Designing a minibinder against RlfB

Target, the RlfB protein: MFSETINFESCCQSDEIVEFLYSIFKNDFIDTSCHLANTIYIDPIAKDKRNEKEKIFWHIITKDNAKSEKRELDKNRASRIKWIKKMILNHNHHKIKLFYHYENRQKVVRLYLWAYDENFIVIIQKLGKSSSHLVTSFYIDKHYNKNIYETRYQNYLSKKDINLEKCEWF

Starting binder, 83 residues: MTADEEFEAAFRELTAVAAEYRRVAAELGTPDPEHPALADLFERGARLLRRGYRVTDEEEEANILYDIAVQAPGDEATQRIVQ

The site on RlfB combined basic residues (Arg71, Arg77, Arg110, Arg152), aromatics (Phe138, Tyr144, Tyr149) and a polar stretch from Glu103 to Gln106. The starting binder met it mainly with an acidic run, Asp57 to Glu60, leading from a loop into helix 3, and with the next turns of that helix. Its helix 1 touched target Tyr144.

All structures and binding outcomes here were computed, not measured. Each round was compared with the parent, the best design up to that point.

Round 1. F7D, V55N and D67H gave a predicted loss. In the parent, Phe7 lay against target Tyr144, Val55 grazed target Asn145, and Asp67 hydrogen-bonded to target Asn104. The variant could not be placed reliably, so lost aromatic packing or hydrogen bonding was only a possible cause.

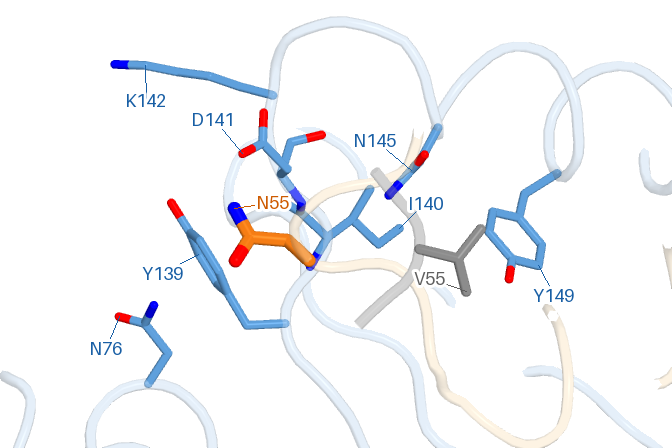
V55N on the parent's pose near target Asp141 and Asn145, with the old side chain gray, the new one orange and target residues blue. Each close-up shows one of several predicted models, with close polar atoms joined by dashes; the text follows the consensus of the predictions, so the two can differ.

Round 2. With Y53R, A62L and D67N, predicted affinity decreased sharply, leaving no dependable pose. Binder Tyr53 had bonded to target Asn145 through its backbone, and binder Ala62 had brushed target Arg105. Adding an arginine while removing an acid may have suited this basic site poorly.

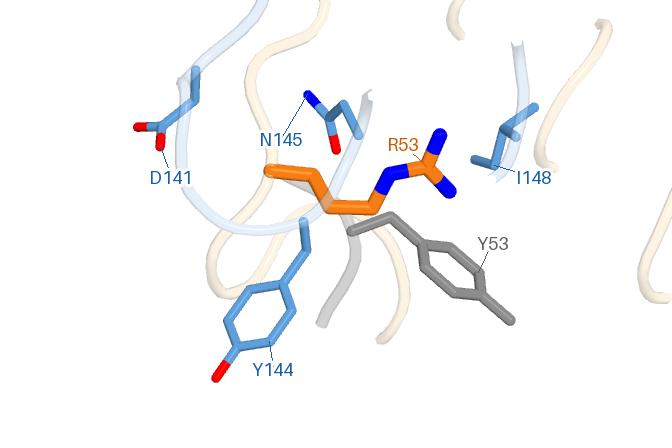
Y53R on the parent's pose, beside target Tyr144, Asn145 and Ile148.

Round 3. E60Y and Y66T were expected to hurt badly. Binder Glu60 had packed against target Phe138, hydrogen-bonded to Tyr149 and formed a salt bridge with Arg152, while binder Tyr66 had rested on target Asn104 and Arg105. The new pose was uncertain, perhaps because both supports on helix 3 changed together.

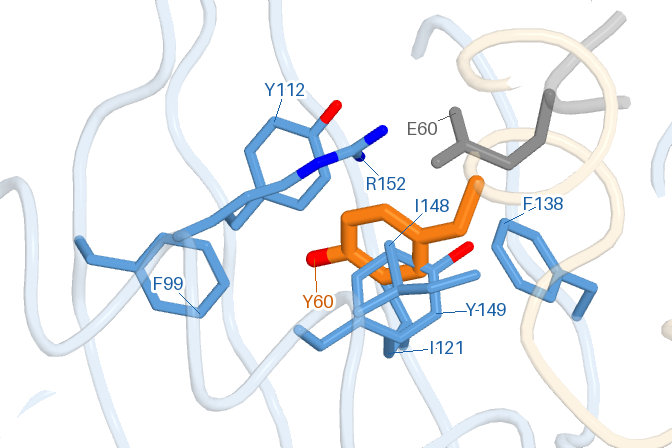
E60Y on the parent's pose, among target Phe138, Tyr149 and Arg152.

Round 4. T56V and E60L brought a large predicted loss and no trustworthy pose. Binder Thr56 had hydrogen-bonded to the backbone of target Tyr139. Valine lacked its hydroxyl, and leucine could make none of the polar bonds of binder Glu60, so either substitution might have been responsible.

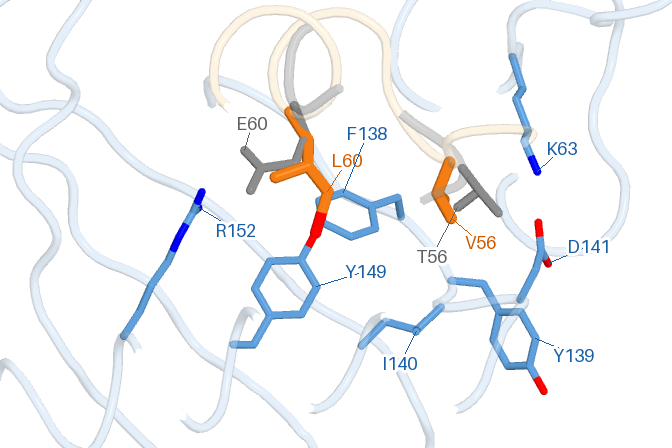
E60L and T56V, with target Tyr139, Tyr149 and Arg152.

Round 5. A3D and A10V produced a predicted gain and were carried forward. On binder helix 1, Asp3 only grazed target Lys142, and Val10 made no lasting contact. Binder Glu60 no longer sat near the like-charged target Glu103, although hydrogen bonds to target Asn145 and Tyr139 were lost. These contacts did not clearly explain the gain.

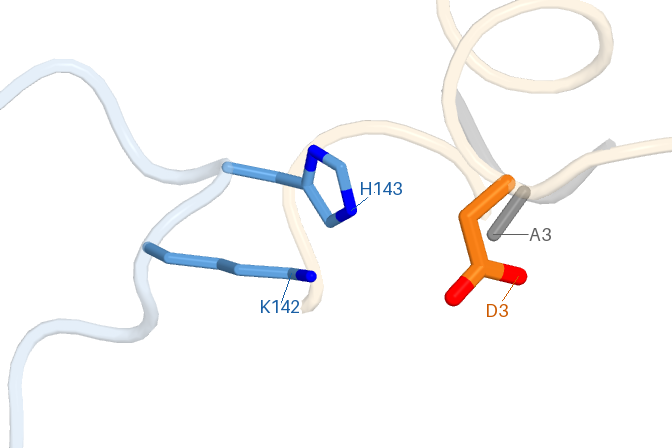
A3D near target Lys142 and His143, with the old binder laid onto the new pose.

Round 6. T56L and E60Q increased predicted affinity, making this variant the parent. The pose shifted: binder Leu56 gave up the threonine's contacts with target Lys63, Asp74 and Arg77, and binder Gln60 settled against target Thr136 and Phe138 without the bonds to Tyr149 and Arg152. Binder Asp57 traded its polar bonds for packing against target Asp64, binder Glu58 paired with target Arg77, and binder Phe11 reached target Ile148. The benefit may have come from this rearrangement as a whole.

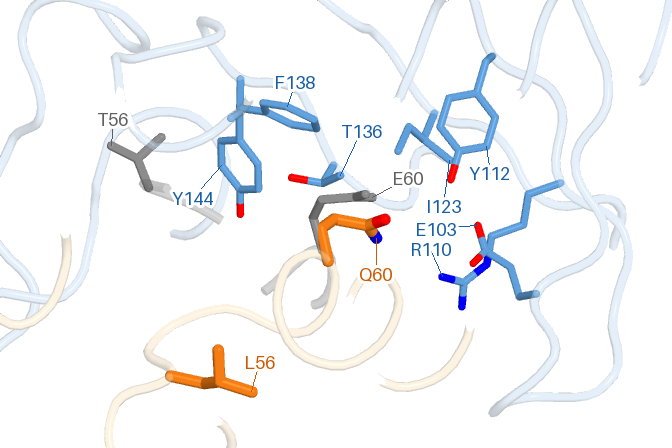
E60Q and T56L, with target Ile123, Thr136 and Phe138.

Round 7. P31S and A72T led to a large predicted loss, and the binder could not be positioned with confidence. Neither original residue had steady contact with RlfB, so the interface offered no explanation. An effect on the binder's own fold was possible.

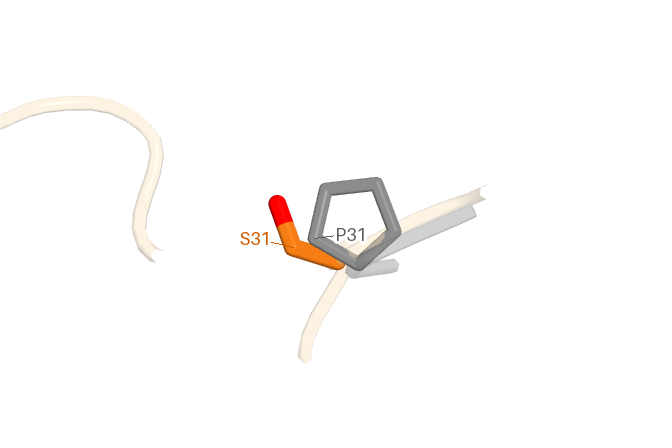
P31S on the parent's pose, with no target residue close enough to draw.

Round 8. F7Y, Y53E and L65I were expected to hurt considerably. In the parent, Phe7 now lay against target His143, Tyr53 skimmed target Arg105, and Leu65 had no stable target contact. Without a reliable pose, the cause stayed unclear.

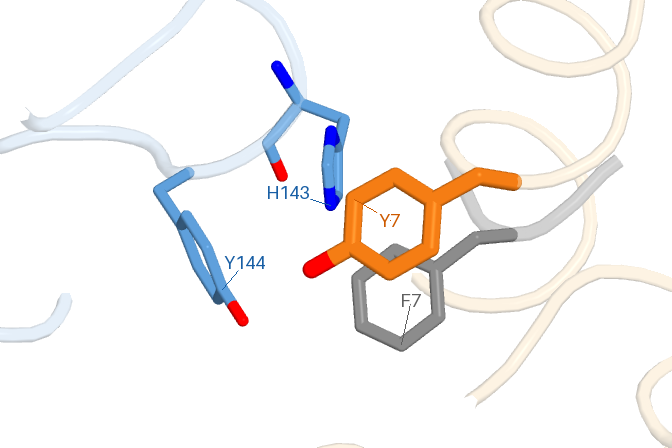
F7Y on the parent's pose, next to target His143 and Tyr144.

Round 9. Combining F7Y with E34A lowered predicted affinity steeply and left the pose unresolved. Binder Glu34, in a loop, had no steady target partner. Suspicion fell on the hydroxyl added near target His143, but its effect was not isolated.

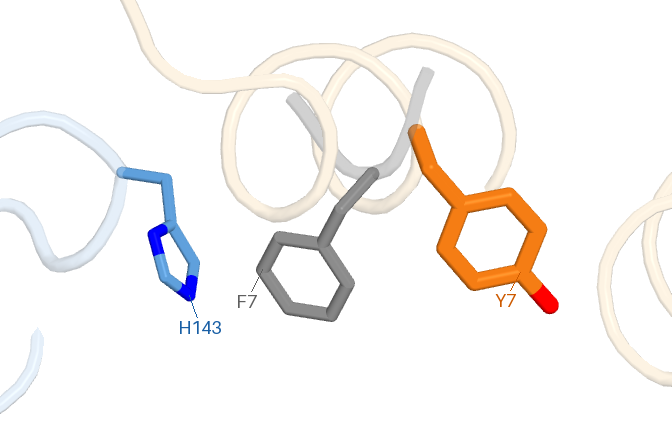
F7Y on the parent's pose, beside target His143.

Round 10. F7Y and V24L gave a large predicted loss, again without a settled pose. Binder Val24 had not engaged RlfB. The recurring substitution suggested that tyrosine fitted position 7 poorly in this parent, though it was never tried alone.

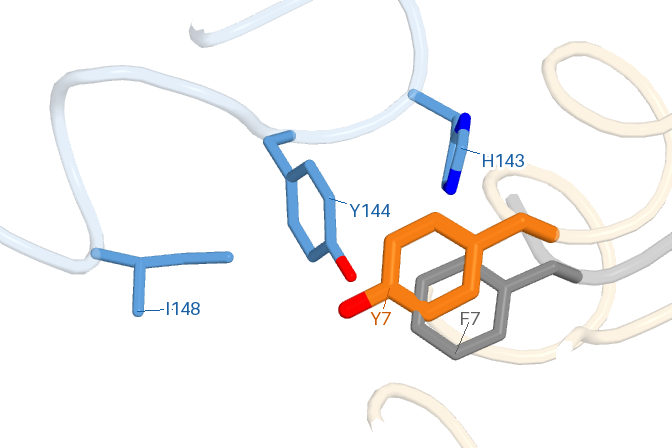
F7Y on the parent's pose, with target His143, Tyr144 and Ile148.

Round 11. E34A, E43Q and P73F were expected to help, and all were kept. None of these positions held a steady target contact before or after, but binder Tyr53 gained a hydrogen bond to target Arg105. The effect was presumably indirect, perhaps through reduced negative charge or the removal of a proline from helix 3.

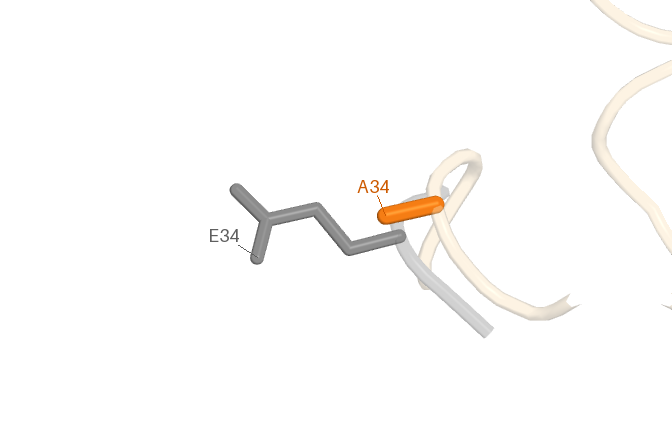
E34A, with no target residue close enough to draw.

Round 12. F11I, E58T and Q60W caused a large predicted loss. Binder Ile11 only skimmed target Ile148, where phenylalanine had packed, and binder Thr58 lacked the glutamate's salt bridges to target Arg71 and Arg77. Binder Glu59 also lost target Arg110. The tryptophan spread over target Ile123, Val135, Thr136 and Phe138, but this wider packing apparently could not compensate.

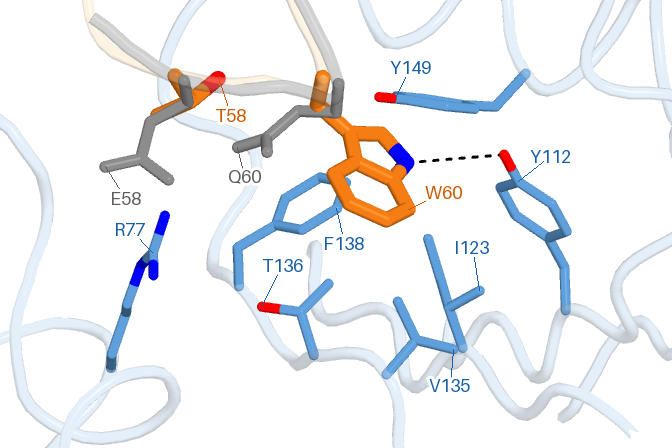
Q60W and E58T, with target Arg77, Ile123, Val135 and Phe138.

Round 13. With F7Y and D57Y, predicted affinity increased, and the variant became the parent. Binder Tyr7 kept the phenylalanine's contact, by now with target Tyr144, and added Lys142. Binder Tyr57 covered target Ala66 as well as Asp64, plausibly a better neighbour for that acid than aspartate. Binder Glu61 and Ile64 gained packing against target Lys142 and Asn145 respectively, while binder Tyr53 left target Arg105. Either the altered surroundings now accommodated F7Y, or D57Y outweighed its cost.

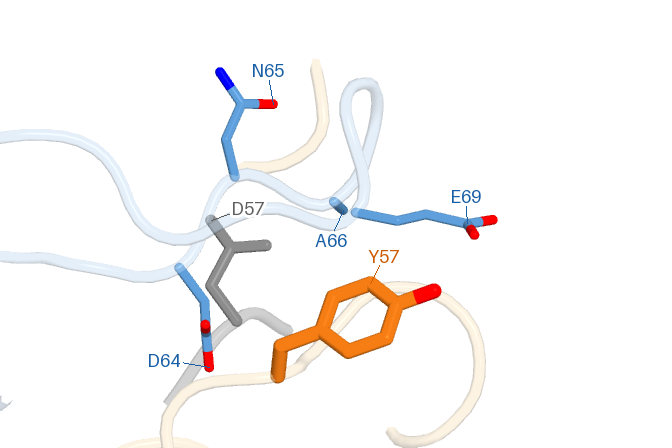
D57Y beside target Asp64, Asn65 and Ala66.

Round 14. Y7G, E61H and N63D sharply decreased predicted affinity. Glycine removed the ring that had lain against target Lys142 and Tyr144, and binder His61 exchanged a salt bridge with target Lys142 for a hydrogen bond to Asn145. Binder Asp63 paired with target Arg105 but put negative charge beside Glu103, the asparagine's former hydrogen-bond partner. Any of these could have contributed.

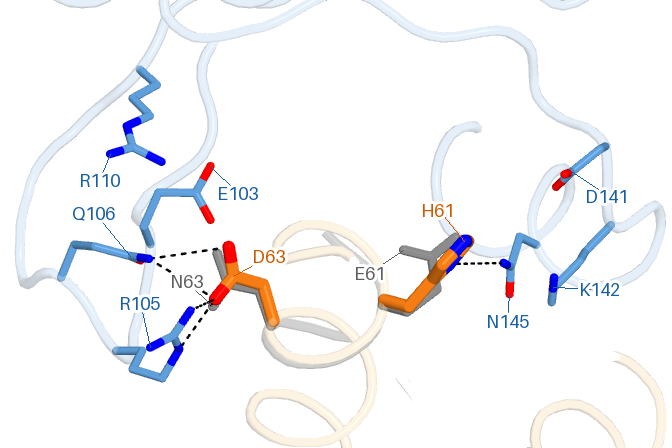
N63D and E61H, with target Glu103, Arg105, Lys142 and Asn145.

Round 15. Y57D and I64H resulted in a large predicted loss. Binder Asp57 only brushed target Asp64 and Ala66, where the tyrosine had packed. Binder His64 stayed against target Ile148 and hydrogen-bonded to Tyr149, but lost the isoleucine's packing with Asn145. The result was consistent with a useful ring at position 57, without proving it.

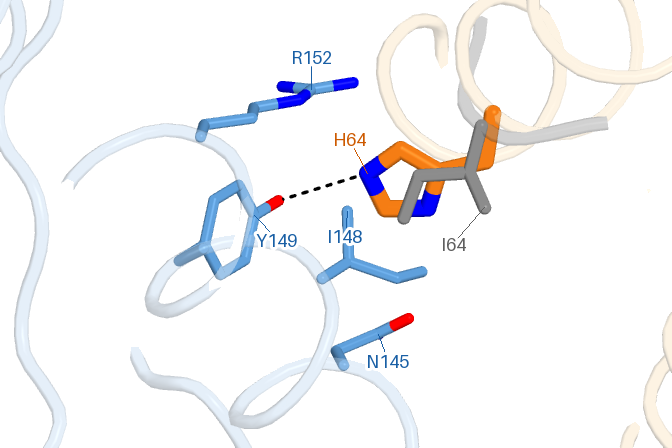
I64H among target Asn145, Ile148, Tyr149 and Arg152.

The best design came from round 13 and showed a large predicted gain over the start. It carried A3D, F7Y, A10V, E34A, E43Q, T56L, D57Y, E60Q and P73F.

Final binder: MTDDEEYEAVFRELTAVAAEYRRVAAELGTPDPAHPALADLFQRGARLLRRGYRVLYEEQEANILYDIAVQAFGDEATQRIVQ

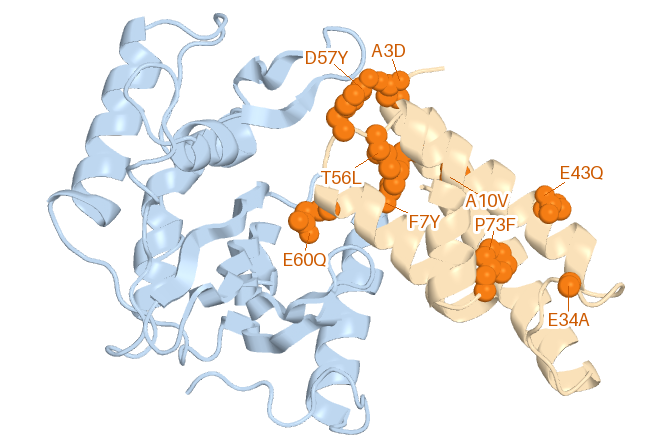
The final complex, with the target pale blue, the binder pale orange and side chains that differ from the start as orange spheres.

Against RlfB, the predictions favored binder acids facing target bases: Glu58 with Arg71 and Arg77, Glu59 with Arg110, Asp4 and Glu61 with Lys142, Asp67 with Arg152, and Asp75 with Lys107. They also favored aromatic rings at binder positions 7 and 11, with isoleucine at 64, over the target helix bearing Tyr144 and Ile148. Binder Tyr57 covered target Asp64 and Ala66, and binder Tyr66 covered target Asn104 and Arg105. Neutral amides suited binder position 60, against target Phe138, and position 63, beside target Glu103.

The predictions disfavored variants that shrank those rings, removed the acids at binder positions 58, 61 or 67, or placed an acid at 63. Because substitutions always came in groups, each single-position preference remained an inference.